# Editing an antibody Fv against a Bacteroidota glyoxalase superfamily protein

Target sequence: MTINHLNLPVSNVAEATTFFESHFDFKCLETKGDNMIAVLRNPADFTLVLMSSKMNRNENTTYPDAFHIGFILDSTEKVNETFSKLKAGGIQLEREPQKIRDSFGFYFYFGELFIEVAHYLD

Starting Fv: VH: QVQLVQSGAEVKKPGASVKVSCKASGYTSYFVFLHWVRQAPGQGLEWMGETLFNYDFETYNEKFKGKATMTRDTSTSTAYMELSSLRSEDTAVYYCTIYDILQQSDRYWGQGTLVTVSS VL: DIVMTQTPLSLSVTPGQPASISCRSSQSLLNSYGNILLEWYLQKPGQSPKLLIYKVSNRYSGVPDRFSGSGSGTDFTLKISRVEAEDVGVYYCFQRLDDKYTFGQGTKLEIK

Folding the sequences together gives this model.
């Protein structure tokens, strides 16, 4: 059993689509309602559905505390490359990649979304 | 299995309205668009609009804005399409069909509902 | 609106022979993320339409491999390598660009 997809509410679907396509190897397959919904897929056949937070049925407008998503990369070199590309793309990055217990990586925010990029050390 | 069952044929006079229903059963996905398509006698298919079944989201073909109203009742898993101010040109078979955005290849069609508008 | 023009509008084919149906769009169907959501449907007499091909060239589950789709930009083709009696009906192309969806006018296929 594997996680097949994630439905992720975002404040700006078009901007998030560009972000995930530019930095995390997703390809947008289809959008609906003038970018109210976007369906993205990566080479591992994982589906990311971005939905405008304007469509939320609850009153919540933010993610629960500690919510984040993580991308595990094959090497420390790829972690550093990802950091550099994000920085060049104008993403605010507060800390350089560093060793944290059994991993090498960094965290950052894209809007309100907390994201981890890391490589597991052995 | 997914099934779409539509309401029965209707005969209406010009100026009346009609409400066609489409009940979905065996349906389990939350990200499904339900489309309405019409086919006048001897004519091709014409897309009328769509709704996202579990959320307030509708898109109409401009031709049918003000003519068609698409609604749904999630408690009964039923979609509705109402046509107002009927004219003889509205005589057609009306289909509902489901598109699952997660499974971009999946398509399910209702059996069609004949609406006849005659004096 | 994007106009989808099918040719021919009617086709009479001897069983076992190939058939080809063209669909041309009034503008490119390539969306801003590099995909073309072009579909082919068959409506057999007295039945609801059924999907044959999605995303230009992908056969829907259970569709015989004698059906194939191809094309890009504005020009798309459905081919039947060997027409069988069960293939009788009306074929439609359908585009799903930017939530303003349109069908072609249909191509009626008959057995000669």
């Amino acid at each position: 059993m594997t996680i097949n997809h994630l439905n992720l509410p975002v404040s700006n679907v078009a901007e998030a689509t560009t972000f995930f396509e530019s930095h995390f190897d997703f390809k947008c397959l289809e959008t609906k309602g003038d970018n109210m919904i976007a369906v993205l897929r990566n080479p591992a056949d994982f589906t990311l559905v971005l939905m405008s937070s304007k469509m939320n049925r609850n009153e919540n407008t933010t993610y629960p505390d500690a919510f984040h998503i993580g991308f595990i990369l094959d090497s420390t070199e790829k972690v550093n490359e990802t950091f550099s590309k994000l920085k060049a793309g104008g993403i605010q990055l507060e800390r350089e990649p560093q060793k944290i217990r059994d991993s090498f990586g960094f965290y950052f925010y894209f809007g309100e979304l907390f994201i981890e990029v890391a490589h597991y050390l052995d | 299995q997914v099934q779409l069952v539509q309401s029965g044929a209707e005969v209406k006079k010009p100026g009346a309205s009609v409400k066609v229903s489409c009940k979905a059963s065996g349906y389990t996905s939350y990200f499904v668009f339900l489309h309405w398509v019409r086919q006048a006698p001897g004519q091709g298919l014409e897309w009328m609009g769509e709704t996202l079944f579990n959320y307030d989201f509708e898109t109409y073909n401009e031709k049918f804005k003000g003519k068609a109203t698409m609604t749904r009742d999630t408690s009964t898993s039923t979609a509705y399409m109402e046509l107002s101010s009927l004219r003889s040109e509205d005589t057609a078979v009306y289909y509902c069909t489901i598109y699952d955005i997660l499974q971009q290849s999946d398509r399910y069609w209702g059996q069609g509902t004949l609406v006849t508008v005659s004096s | 609106d994007i106009v989808m023009t099918q040719t021919p509008l009617s086709l009479s084919v001897t069983p076992g022979q190939p058939a080809s149906i063209s669909c041309r769009s009034s503008q490119s169907l390539l969306n801003s993320y590099g995909n073309i959501l072009l579909e082919w449907y068959l409506q057999k007499p007295g039945q609801s339409p059924k999907l044959l091909i999605y995303k230009v060239s992908n056969r829907y589950s259970g569709v015989p491999d004698r059906f194939s789709g191809s094309g890009s930009g504005t020009d798309f083709t459905l081919k039947i390598s060997r027409v069988e009696a069960e293939d009788v009906g009306v074929y439609y192309c359908f585009q799903r660009l930017d939530d303003k969806y349109t069908f072609g006018q249909g191509t009626k296929l008959e057995i000669k």

The target is a Glyoxalase/Bleomycin resistance protein/Dioxygenase superfamily protein from Bacteroidota, and the sequence may be one domain of it. The site includes the target strand from C28 to K32, which carries the opposite charges of E30 and K32, and the loop that follows. Other target strands supply H5, N7, V39, R41, V49 and M51, and a helix supplies M55.

Residues are numbered sequentially along each chain, not by an antibody scheme. All structures and outcomes here come from computation, and none from experiment.

## Candidate 1: heavy F33K, light N31H and light L37Y

Heavy F33K in CDR-H1, with light N31H and L37Y in CDR-L1, makes the Fv less likely to bind, by the model. In the parent sequence, heavy F33 rests against target K32, light L37 lies against target E30, and light N31 grazes target L29.

The candidate cannot be placed reliably, so its contacts are unknown. A lysine beside target K32 could be repelled, but any of the edits may be responsible. None is kept.

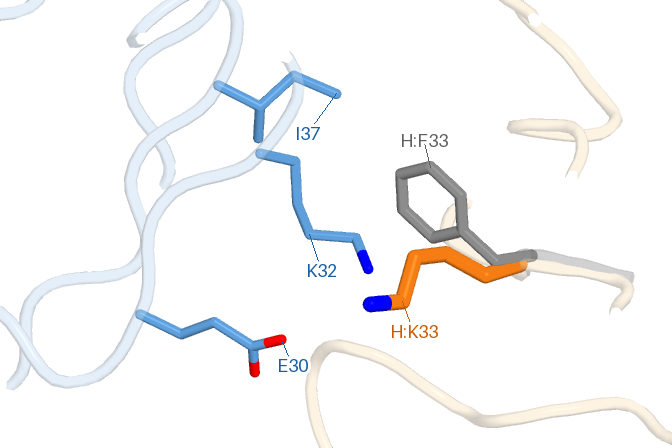
Heavy F33K, overlaid on the parent's pose near target E30, K32 and I37, with the old side chain gray, the new one orange and target residues blue. Dashes in these pictures mark polar contacts in a single prediction; the text counts only contacts that most of the models share.

## Candidate 2: heavy F57S, heavy Y99L and light Y101R

With heavy F57S, heavy Y99L and light Y101R, the model finds binding less likely. In the parent sequence, heavy F57 in CDR-H2 covers target K32, G33 and M55. Heavy Y99 in CDR-H3 hydrogen-bonds to target E30, as light Y101 in CDR-L3 does to target K32.

No dependable structure emerges here either. Plausibly serine covers too little, leucine cannot supply the hydrogen bond, or arginine repels the lysine. The parent sequence stays.

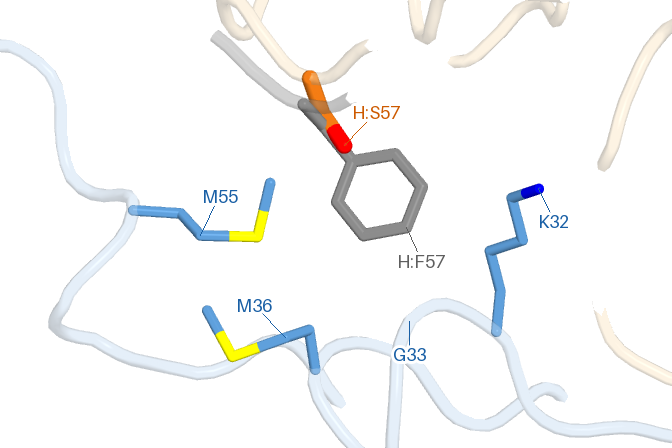
Heavy F57S beside target K32, G33, M36 and M55.

## Candidate 3: light K55Y and D99A

Light K55Y and D99A leave the modelled likelihood of binding about the same. Light D99 in CDR-L3 lies against target K32 and hydrogen-bonds to the G33 backbone, whereas alanine makes no lasting contact. At light 55 in CDR-L2, lysine skims target L29, and tyrosine skims L29 and E30.

The contacts do not explain why losing the aspartate costs nothing overall. Neither edit is carried forward.

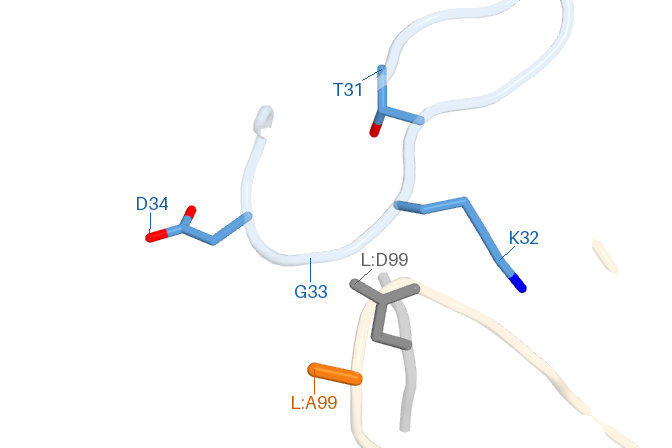
Light D99A with target T31, K32, G33 and D34.

## Candidate 4: heavy F31L, heavy Y99R and light K55R

Combining heavy F31L, heavy Y99R and light K55R gives an Fv that is more likely to bind, by the model. Heavy R99 forms a salt bridge with target E30 in place of the tyrosine's hydrogen bond, although it also sits near the positive target K32. In CDR-H1, heavy 31 shifts from target N7 and M51 to V49 and M51, nonpolar partners that suit leucine.

Light R55 has no stable contact, and light R96 is no longer close to target K32. The salt bridge is an appealing explanation, but its effect is not isolated. All three edits enter the parent sequence.

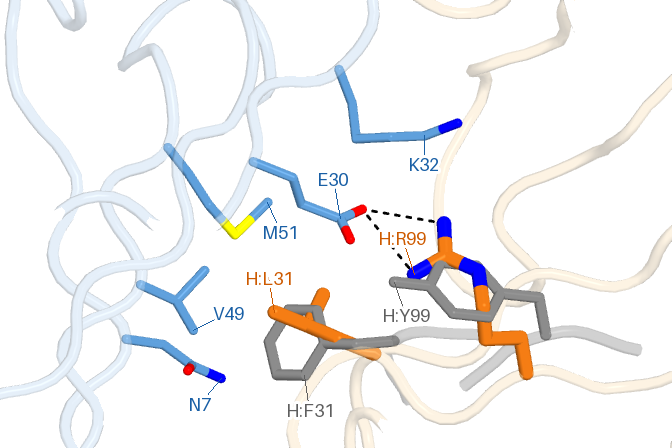
Heavy F31L and Y99R among target N7, E30, K32, V49 and M51.

## Candidate 5: light D99N

Light D99N lowers the predicted chance of binding. In the current parent sequence, the aspartate makes a salt bridge with target K32 as well as its hydrogen bond to the G33 backbone. Asparagine only brushes target K32, G33 and D34.

The side chains are similar in size, which suggests that the charge matters in this background. The earlier alanine came with another edit, in a parent lacking this salt bridge. Light D99 stays.

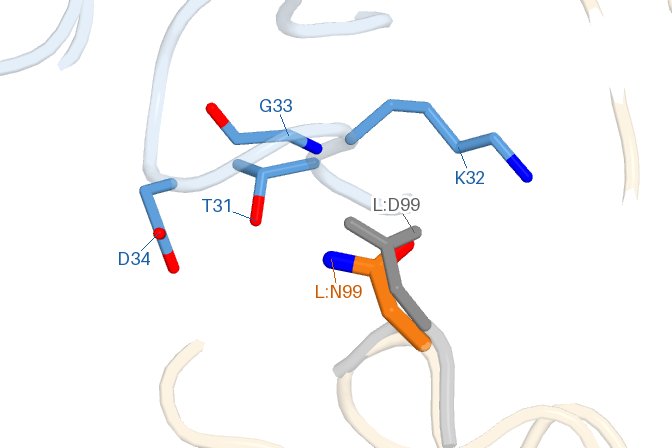
Light D99N next to target T31 through D34.

## Candidate 6: heavy N54D

After heavy N54D in CDR-H2, the model considers binding more likely. The backbone hydrogen bond from heavy 54 to target R57 fades to a marginal contact, so the local contacts do not explain the gain.

Elsewhere, heavy Y30 gains packing and a hydrogen bond with target N7, and heavy I101 reaches target E30. Heavy R99 is no longer near target K32, while heavy L31 loses target M51 and light L37 loses target E30. The benefit may come from this wider resettling. The edit is kept.

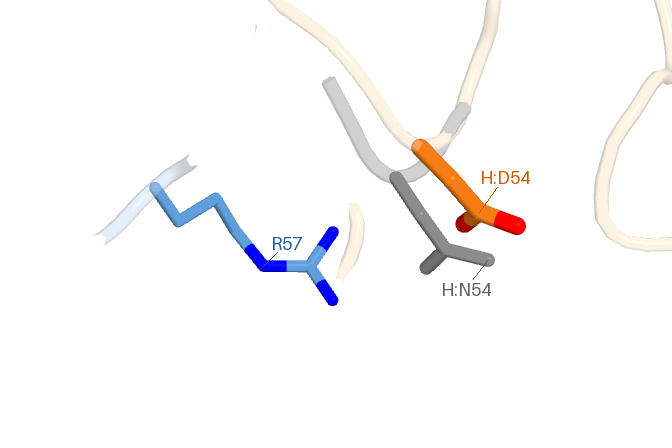
Heavy N54D and target R57.

## Candidate 7: heavy Y55G and light Y33L

The pairing of heavy Y55G with light Y33L is less likely to bind, according to the model. Heavy Y55 in CDR-H2 spreads over target M51, M55 and R57, while glycine scarcely reaches R57. Light Y33 in CDR-L1 contacts target T17, C28 and T31 and hydrogen-bonds to target N35. Leucine instead lies along target C28 to E30, without that bond.

Heavy L102 also loses target H5, and heavy Q104 loses target L29. Uncovering the methionines is a plausible cost, though the edits are not separated. Both are dropped.

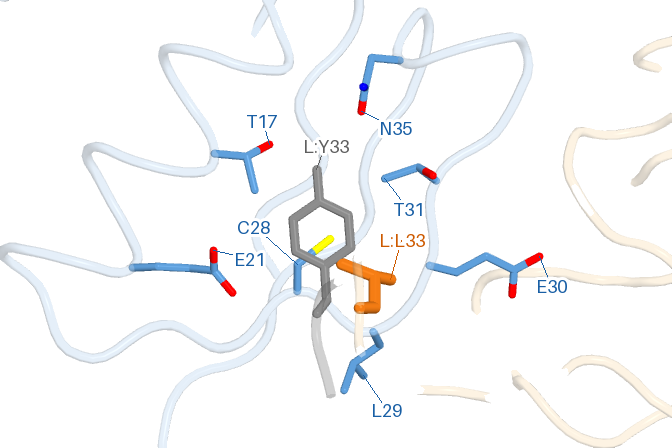
Light Y33L amid target T17, E21, C28 through T31, and N35.

## Candidate 8: heavy L102H

Heavy L102H in CDR-H3 makes binding less likely in the model. Histidine keeps the leucine's contact with target H5 and its backbone hydrogen bond to target R41, and adds packing and a hydrogen bond with target N7.

However, heavy Y30 loses its hold on N7, heavy F57 loses target M36, and heavy R99 again approaches target K32. The new hydrogen bond may simply displace an existing one. Leucine remains.

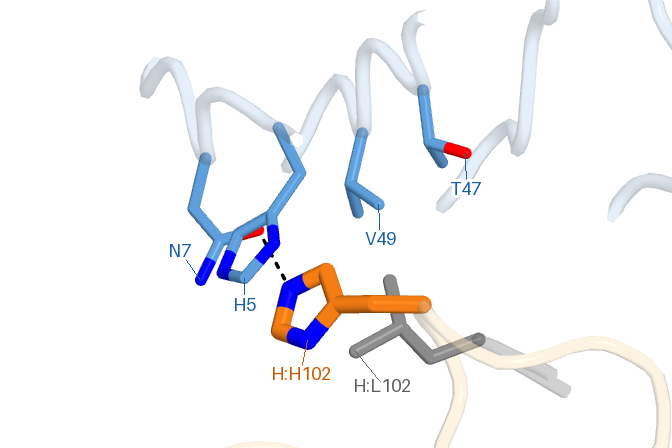
Heavy L102H facing target H5, N7, T47 and V49.

## Candidate 9: heavy L102I

The model rates heavy L102I less likely to bind than the parent sequence. Isoleucine retains the contacts with target H5 and R41 and adds T47. Yet heavy Y30 again loses target N7, heavy I101 leaves target E30, and heavy R99 nears target K32.

Both replacements at heavy 102 disturb other contacts, suggesting that leucine's shape suits its neighbours. The edit is discarded.

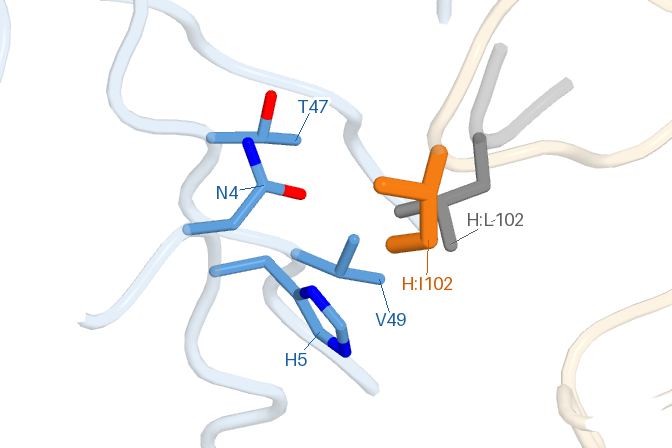
Heavy L102I with target N4, H5, T47 and V49.

## Candidate 10: heavy L31F and F57L

Heavy L31F, a reversion, together with heavy F57L reduces the computed likelihood of binding. Heavy F31 returns from target V49 to N7 and M51. Heavy L57 keeps target G33, M36 and M55 but exchanges K32 for I37.

Heavy Y30 loses target N7 and heavy I101 loses target E30. The restored ring may compete with Y30 for N7, though this pair cannot assign the cost to either edit. The parent sequence is unchanged.

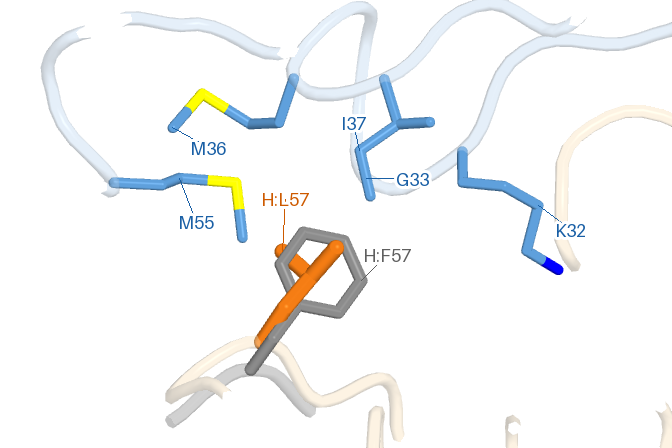
Heavy F57L against target K32, G33, M36, I37 and M55.

## Candidate 11: heavy L52Y and Y55A

With heavy L52Y and Y55A, both in CDR-H2, the Fv is far less likely to bind, by the model. Heavy L52 only grazes target I37 and M55, whereas the new tyrosine presses on M51 and M55. Heavy A55 gives up the old ring's packing, keeping just a faint contact with target M55.

Heavy Y30 again parts from target N7. A ring at heavy 52 apparently cannot replace the one at 55, or is itself disruptive. Neither edit is kept.

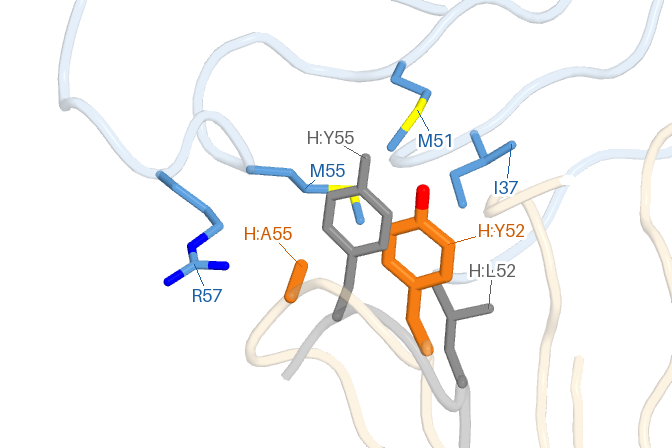
Heavy Y55A and L52Y near target I37, M51, M55 and R57.

## Candidate 12: heavy F57L and light N31D

Heavy F57L with light N31D raises the modelled likelihood of binding. Heavy L57 lets go of target K32 but still covers G33, M36 and M55, a largely nonpolar surface. Light 31 loses its slight contact with target L29, while light R55 gains a hydrogen bond to that residue's backbone.

The aspartate may help orient light R55, but neither edit is tested alone. The contrast with candidate 10 suggests that the result of heavy F57L depends on its companion edit. Both edits join the parent sequence.

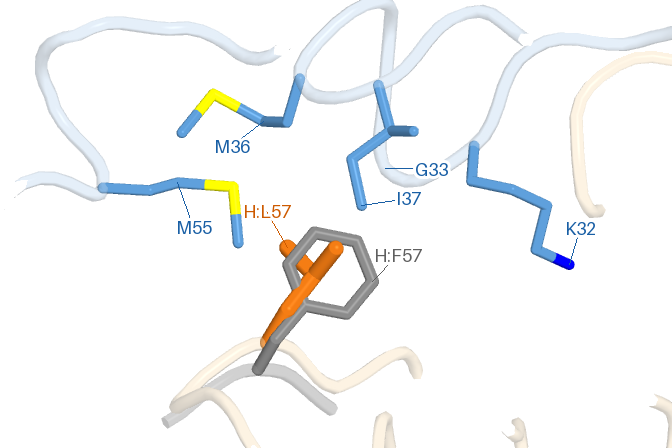
Heavy F57L surrounded by target K32, G33, M36, I37 and M55.

## Candidate 13: light Y33S and R55H

Light Y33S and R55H yield an Fv about as likely to bind as the parent sequence, by the model. Serine trades the tyrosine's packing against target T17, C28 and T31 for a hydrogen bond to target E21 and a backbone hydrogen bond to target K27. Histidine loses the arginine's hold on target L29.

The new polar contacts may offset the losses. The edits are not adopted.

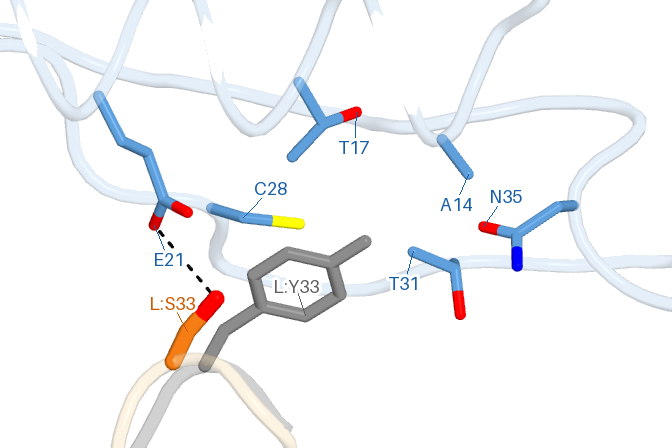
Light Y33S with target A14, T17, E21, C28, T31 and N35.

## Candidate 14: heavy Y55L, light Y33N and light D99E

Heavy Y55L, light Y33N and light D99E make binding much less likely in the model. Heavy L55 reaches target M55 but not M51, and light N33 retains only target C28. Light E99 keeps its contacts with target K32 and G33 but loses the salt bridge, perhaps because glutamate is too long.

Heavy Y30 also loses packing with target N7, heavy L57 leaves target M36, and light N35 loses its bond to the target C28 backbone. These losses probably add up, and no edit is kept.

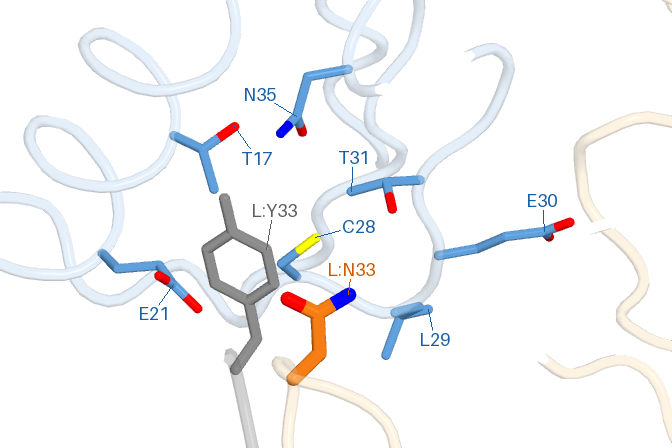
Light Y33N beside target T17, E21, C28 through T31, and N35.

## The final design

The best sequence is that of candidate 12: VH: QVQLVQSGAEVKKPGASVKVSCKASGYTSYLVFLHWVRQAPGQGLEWMGETLFDYDLETYNEKFKGKATMTRDTSTSTAYMELSSLRSEDTAVYYCTIRDILQQSDRYWGQGTLVTVSS VL: DIVMTQTPLSLSVTPGQPASISCRSSQSLLDSYGNILLEWYLQKPGQSPKLLIYRVSNRYSGVPDRFSGSGSGTDFTLKISRVEAEDVGVYYCFQRLDDKYTFGQGTKLEIK

It carries heavy F31L, N54D, F57L and Y99R, with light N31D and K55R. By the model, it is far more likely to bind than the starting Fv, and its interface is predicted with moderate confidence.

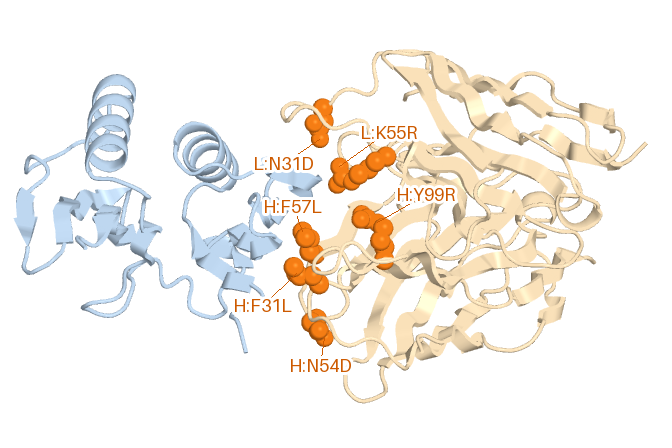
The final complex, with the target pale blue, the binder pale orange and side chains that differ from the start as orange spheres.

## What this target wants from a binder

The predictions favor complementary charges around target E30 and K32. Heavy R99 and light R96 pair with E30, supported by a hydrogen bond from heavy Q104. Heavy E50 and light D99 pair with K32, supported by light Y101 and the ring of heavy F33. Light N35 and R55 hydrogen-bond to the backbone of the same strand.

They also favor nonpolar cover: heavy Y55 over target M51 and M55, heavy L57 over M36 and M55, and heavy L31 on V49. Leucine is preferred at heavy 102 and aspartate at heavy 54, possibly because both let heavy Y30 engage target N7. Light 33 appears more flexible, since serine is tolerated alongside light R55H.

The predictions argue against shrinking heavy Y55, although it is only ever changed alongside other residues. They also disfavor neutralizing light D99 once its salt bridge has formed and, more tentatively, placing positive side chains at heavy 33 or light 101. Above all, they favor edits that add contacts without costing the rest of the interface more than they bring.